# Shaping a nanobody interface against a CsbD-like protein

The target was a bacterial CsbD-like domain-containing protein, and the sequence used may represent just one domain of it. The binding site was largely helical, combining the N-terminal region, a central loop with its flanking helices, and the C-terminal end.

Target sequence: MNQHQWEGKWDQMKGQLRQTYGDLTDDELESAKGDREELVGRIKEKYGETKETINQKLDEIASKLN

The binder was a nanobody (VHH) of 122 residues, numbered sequentially along the chain rather than by an antibody scheme.

Starting nanobody: EVQLVESGGGLVQPGGSLRLSCAASGFTLSTYLMAWYRQAPGKGRELVAGIDVFPVELYADSVKGRFTISRDNAKNTLYLQMNSLRPEDTAVYYCAALGRRAGGTDEVPDYWGQGTLVTVSS

Predicted structure:
């Protein structure tokens, strides 16, 4: 329930993101940590998916972690 | 001007439910890591639940399965649904906005509300 618990949640999120978007580097994920709009933009840039599709996938990933 | 205003506290019997609200103004709630803290008499403030921008949720072990954090981005409001309340849940509950940095490395909230009192008693 402190900073370490939040860091653990982010590590889980990164793992799920890498399973869906395997070409995302750790540097890209860390630079977008805490900024969903930036993450969506980076995924759109790299994969060419629509923001709608990306947001659906992010929502699914977040729901698995809850 | 940034404000967090909690509401929804009160007196409730053990086993009862309450929903706390935290209305935010002066910033966009969904861009922050948001949290509920509580402070029982004679104790320090402790984290109860948090929600980030994705949103991923975090709960203290003592409230898992009983409390649910959520937000309504259109109303810029954070919620805490508290079910199966126990006397040990008695505390002043605070809404807090933690840092916006990538990584969530700040441990001190940027903003606090003034708190809402929850009393669970027969």
């Amino acid at each position: 329930m402190n900073q370490h618990q939040w860091e653990g949640k982010w590590d889980q999120m990164k793992g799920q993101l890498r399973q869906t978007y395997g070409d995302l580097t750790d540097d890209e994920l860390e630079s977008a940590k805490g900024d969903r709009e930036e993450l969506v933009g980076r995924i759109k840039e790299k994969y060419g998916e629509t923001k709608e599709t990306i947001n659906q996938k992010l929502d699914e990933i977040a729901s698995k972690l809850n | 001007e940034v404000q967090l205003v909690e509401s929804g506290g009160g007196l409730v019997q053990p086993g009862g439910s309450l929903r706390l609200s935290c209305a935010a103004s002066g910033f966009t709630l969904s861009t922050y890591l948001m949290a509920w803290y509580r402070q029982a008499p004679g104790k320090g403030r402790e984290l109860v639940a948090g929600i980030d921008v994705f949103p991923v949720e975090l709960y203290a072990d003592s409230v898992k399965g009983r409390f649910t954090i959520s937000r309504d981005n259109a109303k810029n409001t954070l919620y805490l649904q508290m079910n199966s309340l126990r006397p040990e849940d008695t505390a002043v509950y605070y809404c807090a906005a933690l840092g916006r940095r990538a990584g969530g490395t700040d441990e001190v909230p940027d903003y606090w509300g003034q708190g809402t009192l929850v009393t669970v008693s027969s």

All structures and binding outcomes described here were predicted by computation, and none was measured.

In the starting model, the nanobody's CDR2 loop supplied most of the contacts. Its Phe54 lay against target Trp10, Met13, Arg36 and Leu39, while its Leu58 covered target Met1, Gln5, Trp6 and Lys9. CDR3 reached target Gln3. Each mutant was compared with the template, meaning the best design up to that point, initially the starting nanobody.

## Around target Trp6 and Gln3

Gly50Tyr and Val53His, made together in CDR2, left predicted binding about the same. Gly50 had only grazed target Trp6, whereas the tyrosine rested against it and formed a hydrogen bond. His53 exchanged the valine's packing on target Gly34 for a hydrogen bond to that residue's backbone. Binder Asp52 and Ala102 also gained contacts with Trp6, but binder Leu33 lost its own, so gains and losses may have cancelled. The template was kept.

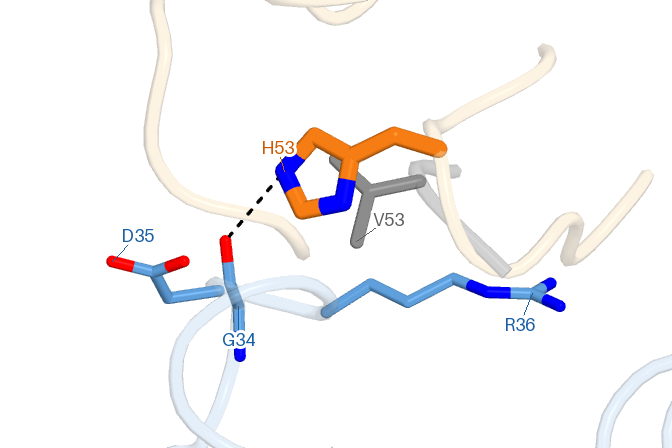
Val53His beside target Gly34, Asp35 and Arg36, with the old side chain in gray, the new one in orange and target residues in blue. Each close-up shows one of several predicted models, with close polar atoms joined by dashes; the text counts only contacts that most of the models share.

The CDR3 substitution Gly104Ser made no appreciable difference to predicted binding and was not retained. The glycine backbone had hydrogen-bonded to target Gln3, which the serine scarcely reached. That bond therefore seemed to contribute little.

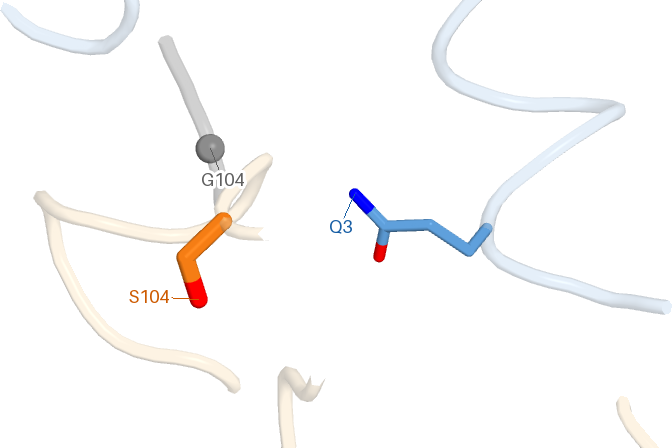
Gly104Ser near target Gln3, with the old binder laid onto the new pose.

With Asp52Ile in CDR2, the nanobody was neither a better nor a poorer predicted binder. The aspartate had touched target Trp6, and the nonpolar isoleucine extended this contact to Trp10 and Met13. The pose shifted, however: binder Ser30 and Leu33 gained contacts, while binder Phe54 lost target Trp10 and binder Glu57 stopped packing against target Asn66. Contact was apparently redistributed without net benefit, and the template stood.

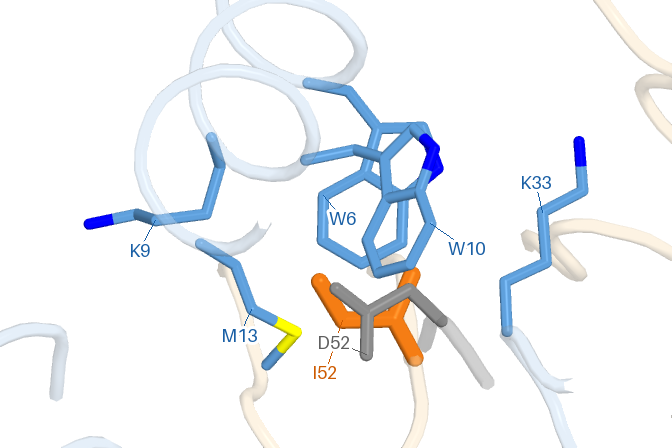
Asp52Ile among target Trp6, Lys9, Trp10, Met13 and Lys33, with the old binder laid onto the new pose.

## The helical face and the central loop

Phe54Arg with Val56Glu, both in CDR2, was predicted to impair binding. In the template, Phe54 occupied a largely hydrophobic patch around target Trp10, Met13 and Leu39, and Val56 leaned on target Lys9. The mutant could not be placed reliably on the target, so its contacts were unknown. Putting a charge where the phenyl ring had been was a plausible cost, although either substitution could have been responsible. Both were dropped.

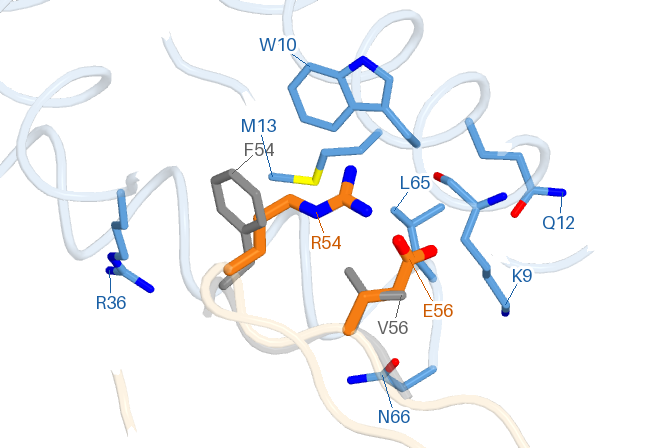
Phe54Arg and Val56Glu laid onto the earlier pose, near target Lys9, Trp10, Met13, Arg36 and Leu65.

The CDR3 mutant carrying Arg100Asn and Glu107Tyr was a far better predicted binder. Position 100 stayed at the fringe of the target's central loop. Glu107 had contacted only target Gln3, but Tyr107 spread across Gln3, Trp6, Glu7 and Lys33. Binder Leu47 and Leu98 also came against target Trp6, and binder Val56 reached target Ala62.

A tyrosine ring offers a broad surface to a tryptophan and to the aliphatic parts of long side chains. Removing a carboxylate near target Glu7 may also have relieved repulsion. The contacts thus pointed toward position 107, though this pair could not apportion the credit. Both substitutions entered the template.

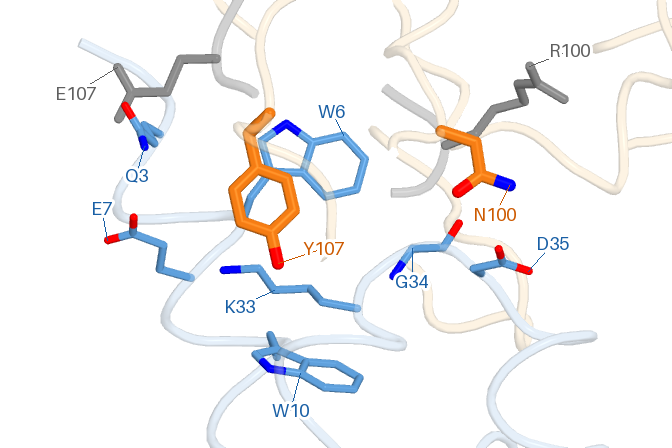
Glu107Tyr and Arg100Asn with target Gln3, Trp6, Glu7, Trp10 and Lys33 to Asp35, with the old binder laid onto the new pose.

Combining Val56Tyr in CDR2 with Gly104Asp in CDR3 was predicted to impair binding severely. Val56 had fitted among target Lys9, Ala62 and Leu65, while Gly104 had merely brushed target Glu30, Ser31 and Lys33. No dependable pose emerged for the mutant, which was set aside. The tyrosine may have been too large for the valine's niche, but this result alone could not exclude an effect of the aspartate.

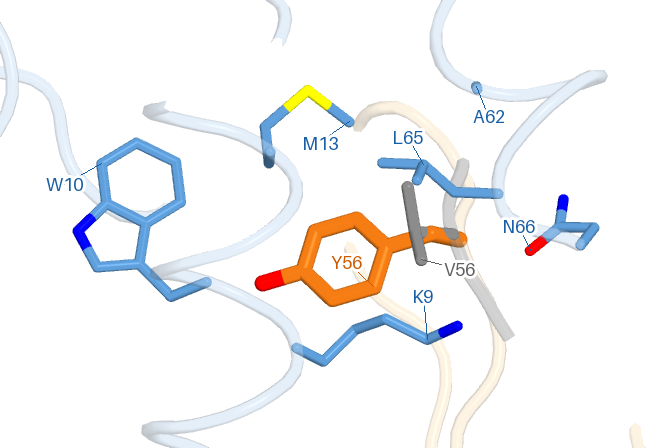
Val56Tyr with target Lys9, Trp10, Met13, Ala62, Leu65 and Asn66.

Val53Asp and Phe54Gln gave a much poorer predicted binder and were not kept. Val53 had lain along target Gly34, Asp35 and Arg36, next to the patch filled by binder Phe54. With both positions polar, the binding geometry became uncertain. Polar groups are costly to remove from water, so the loss of nonpolar surface was a reasonable explanation.

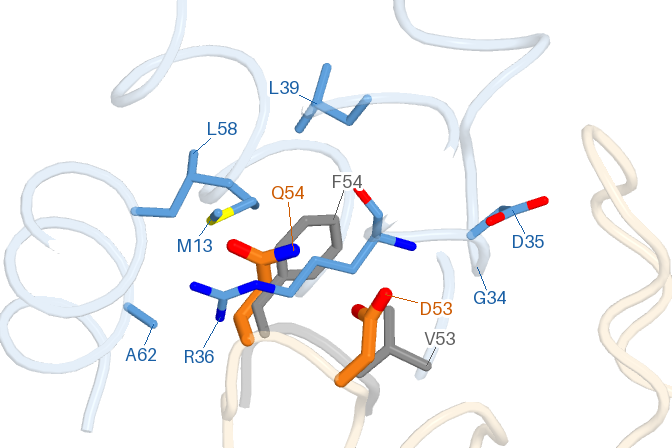
Phe54Gln and Val53Asp laid onto the earlier pose, near target Met13, Gly34, Asp35, Arg36 and Leu39.

Pro55Gly, a single substitution in CDR2, was predicted to improve binding. Both residues made a backbone hydrogen bond to target Asn66. Elsewhere, binder Val53 lost target Asp35, binder Leu98 lost target Trp6, and the backbone of binder Phe54 no longer bonded to target Arg36. These contacts did not explain the gain. Glycine permits backbone angles that proline forbids, so the loop may have relaxed. Gly55 was carried forward.

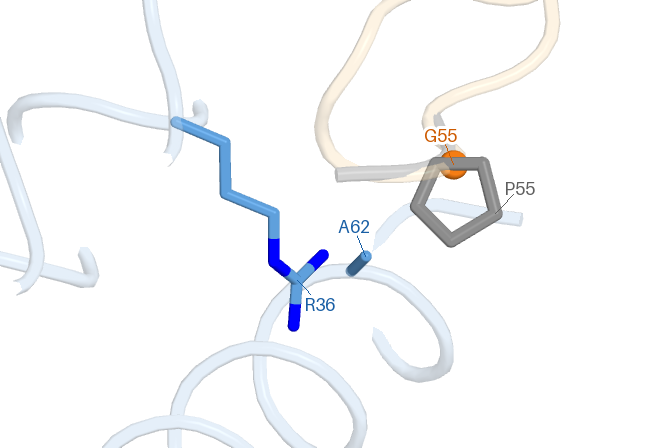
Pro55Gly with target Arg36 and Ala62.

The CDR3 pair Gly99Lys and Gly104Asp produced a better predicted binder. Neither glycine had held a steady contact in the template, and Lys99 made none either. Asp104, however, formed a backbone hydrogen bond to target Lys33, and binder Tyr107 gained a hydrogen bond and renewed packing with target Glu7. Since neither new side chain made these contacts, the benefit may have come through loop conformation.

Both substitutions joined the template. The tolerance of Asp104 here also suggested that Val56Tyr had been the main liability when those two were paired.

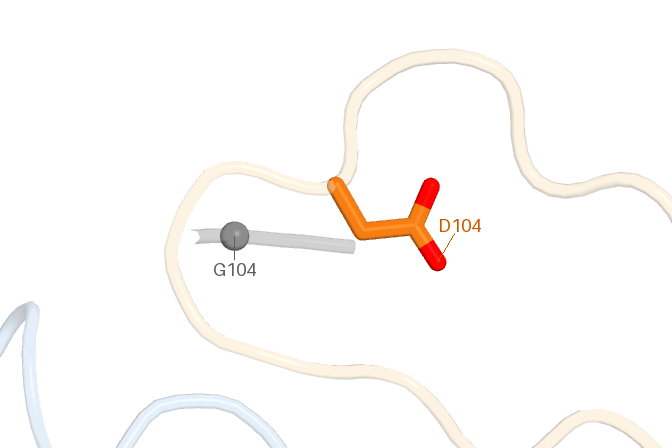
Gly104Asp, with no target residue close enough to be drawn.

## Where CDR2 and CDR3 meet the target

Val53Ile together with Leu58Phe was predicted to impair binding, so the template was unchanged. Ile53 kept the valine's contacts with target Gly34 and Arg36 and added Asp35. Phe58 covered target Gln5, Trp6 and Lys9, as the leucine had. Over in CDR3, binder Tyr107 lost its hydrogen bond to target Glu7. Extra bulk in CDR2 may have disturbed the fit of the other loop, though neither substitution was tested alone.

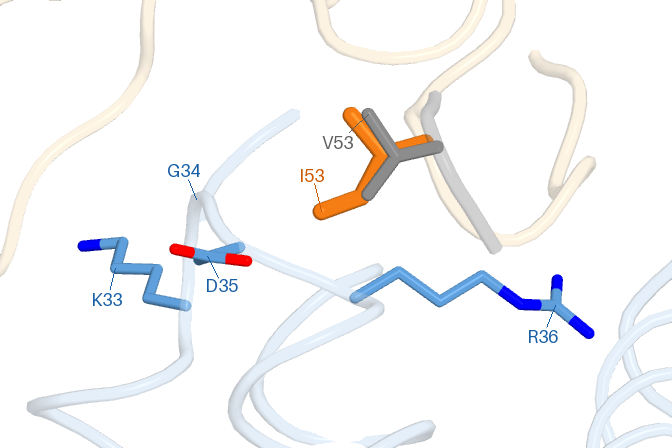
Val53Ile beside target Lys33, Gly34, Asp35 and Arg36.

For Ile51Val in CDR2 with Ala102Ser in CDR3, predicted binding was essentially unaltered. Either residue at position 51 only skimmed target Trp6. Ala102 had rested on target Ser31, whereas the serine made glancing contact with Glu30 and Ser31, and binder Phe54 picked up target Lys33. These peripheral positions appeared to tolerate conservative changes, and neither substitution was adopted.

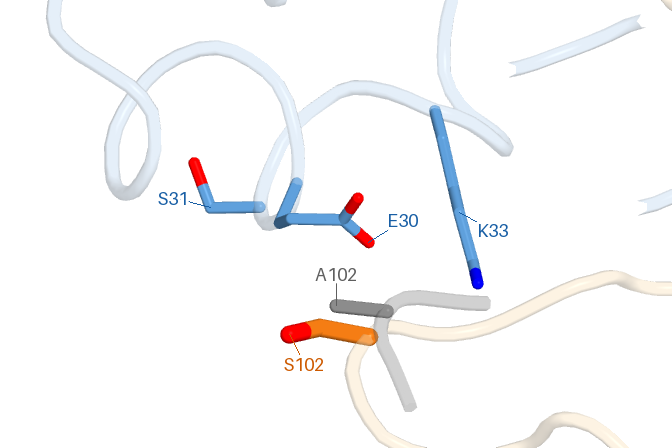
Ala102Ser near target Glu30, Ser31 and Lys33.

The mutant with Val53Thr and Val56Trp was a far poorer predicted binder and was discarded. Thr53 replaced packing against target Gly34 and Arg36 with a hydrogen bond to the Gly34 backbone. Trp56 retained target Lys9 and Ala62 but left Leu65 for Trp10 and Met13, the surface used by binder Phe54. Binder Glu57 lost its backbone hydrogen bond to target Lys9, and framework Leu47 lost contact with target Asn2.

The large indole may have crowded its neighbors, in keeping with the tyrosine result at this position, although the threonine could also have contributed. Reaching more of the target did not ensure a better fit.

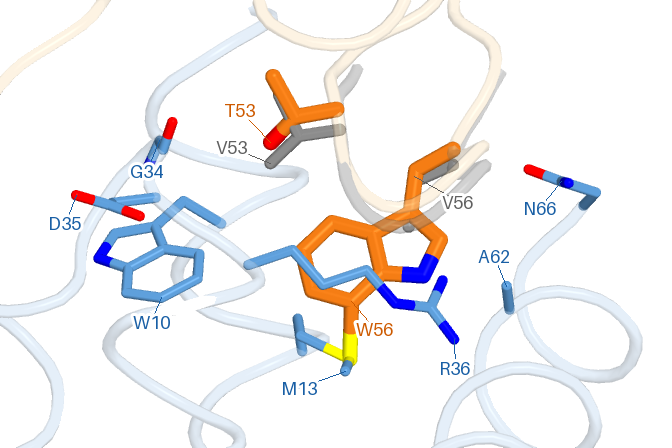
Val56Trp and Val53Thr with target Trp10, Met13, Gly34, Arg36 and Ala62.

On its own, Tyr107Leu was predicted to impair binding. Leucine preserved packing against target Gln3 and Trp6, but gave up the tyrosine's packing on Glu7 and its hydrogen bonds to Glu7 and Lys33. The backbone bond from binder Asp104 to target Lys33 disappeared too. This mutant isolated position 107 and suggested that hydrophobicity was only part of its role, with the ring's reach and polar hydroxyl supplying the rest. Tyr107 stayed.

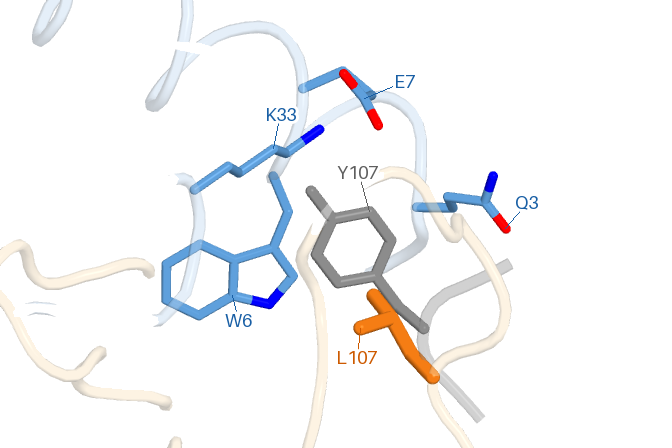
Tyr107Leu among target Gln3, Trp6, Glu7 and Lys33.

Ile51Phe and Leu58Gln made the nanobody a much poorer predicted binder. Ile51 had hardly touched target Trp6, whereas Leu58 had lain across Gln5, Trp6 and Lys9. The modelled complex was too uncertain to yield new contacts. Glutamine may have made a poor cover for the tryptophan, or phenylalanine may have distorted the base of CDR2, where position 51 usually points into the nanobody's core. Neither was retained.

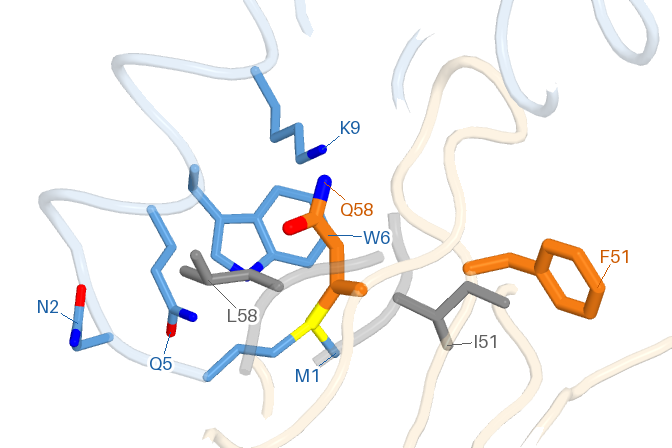
Leu58Gln and Ile51Phe with target Met1, Asn2, Gln5, Trp6 and Lys9.

Pairing Asp52Lys with Phe54Leu was predicted to impair binding greatly, and the template remained in place. Asp52 had been marginal to target Trp6, while Phe54 had engaged Trp10, Met13, Arg36 and Leu39. The mutant had no trustworthy pose. Leucine, though nonpolar, may have filled the patch less well than a flat ring, and lysine may have been unwelcome near target Lys9 and Lys33. The two effects could not be separated.

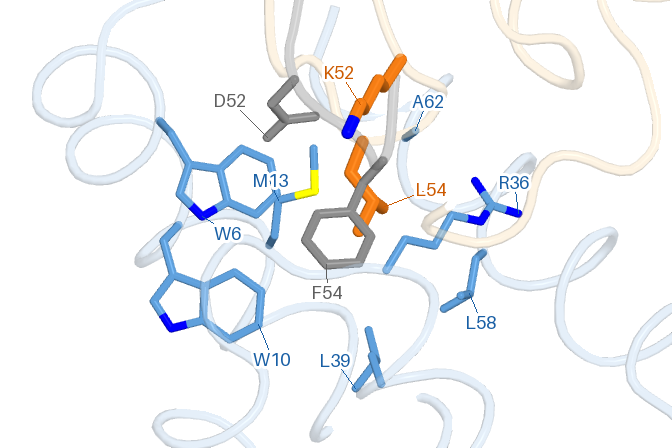
Phe54Leu and Asp52Lys with target Trp6, Trp10, Met13, Arg36 and Leu39.

Gly103Leu in CDR3 had little effect on predicted binding and was not adopted. The glycine had lightly brushed target Glu30, and the leucine found no consistent partner. Its side chain probably pointed away from the interface.

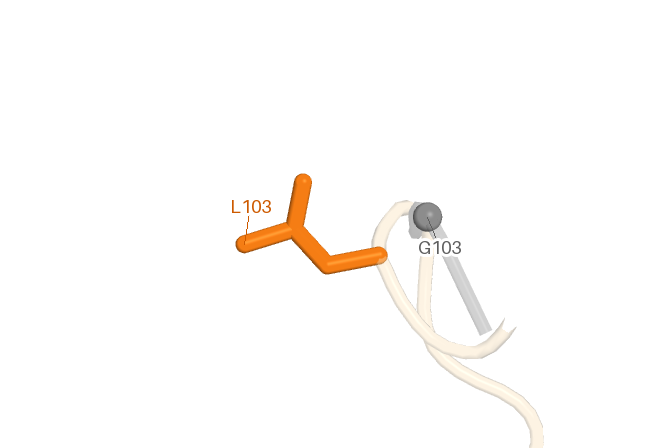
Gly103Leu, with no target residue near enough to be shown.

## The interface as a whole

The best design overall carried Pro55Gly, Gly99Lys, Arg100Asn, Gly104Asp and Glu107Tyr. It was a far better predicted binder than the starting nanobody, and its interface was modelled with confidence.

Final nanobody: EVQLVESGGGLVQPGGSLRLSCAASGFTLSTYLMAWYRQAPGKGRELVAGIDVFGVELYADSVKGRFTISRDNAKNTLYLQMNSLRPEDTAVYYCAALKNRAGDTDYVPDYWGQGTLVTVSS

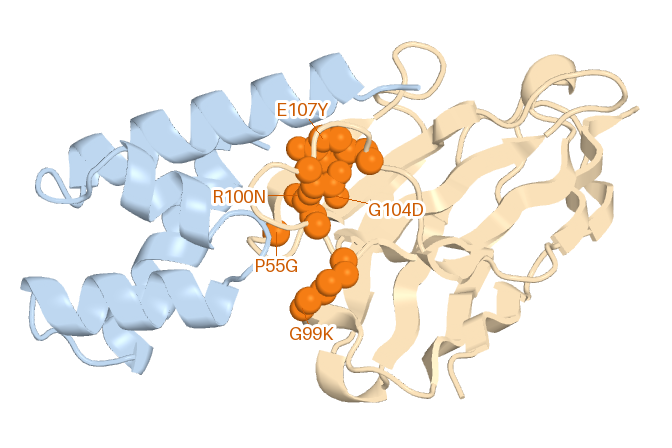
The whole final complex, with the target in pale blue, the binder in pale orange and side chains that differ from the start as orange spheres.

The predictions favored two aromatic anchors on the binder. Phe54 occupied the patch formed by target Trp10, Met13, Arg36 and Leu39. Tyr107 lay against target Gln3, Trp6 and Glu7 while hydrogen-bonding to Glu7 and Lys33, linking the N-terminal helix to the central loop.

Around these anchors, the favored side chains were modest and aliphatic: binder Val53 against target Gly34 and Arg36, binder Val56 among target Lys9, Ala62 and Leu65, and binder Leu58 over target Gln5, Trp6 and Lys9. Backbone hydrogen bonds secured the edges, joining binder Gly55 and Glu57 to target Asn66, binder Asp104 to target Lys33, and binder Asp106 to target Gln3. Glycine was preferred to proline at position 55.

The predictions argued against leucine in place of binder Tyr107. Less directly, because the evidence came from paired substitutions, they also argued against replacing Phe54, putting a bulky or charged residue at position 56, and exchanging Leu58 for a polar or aromatic side chain.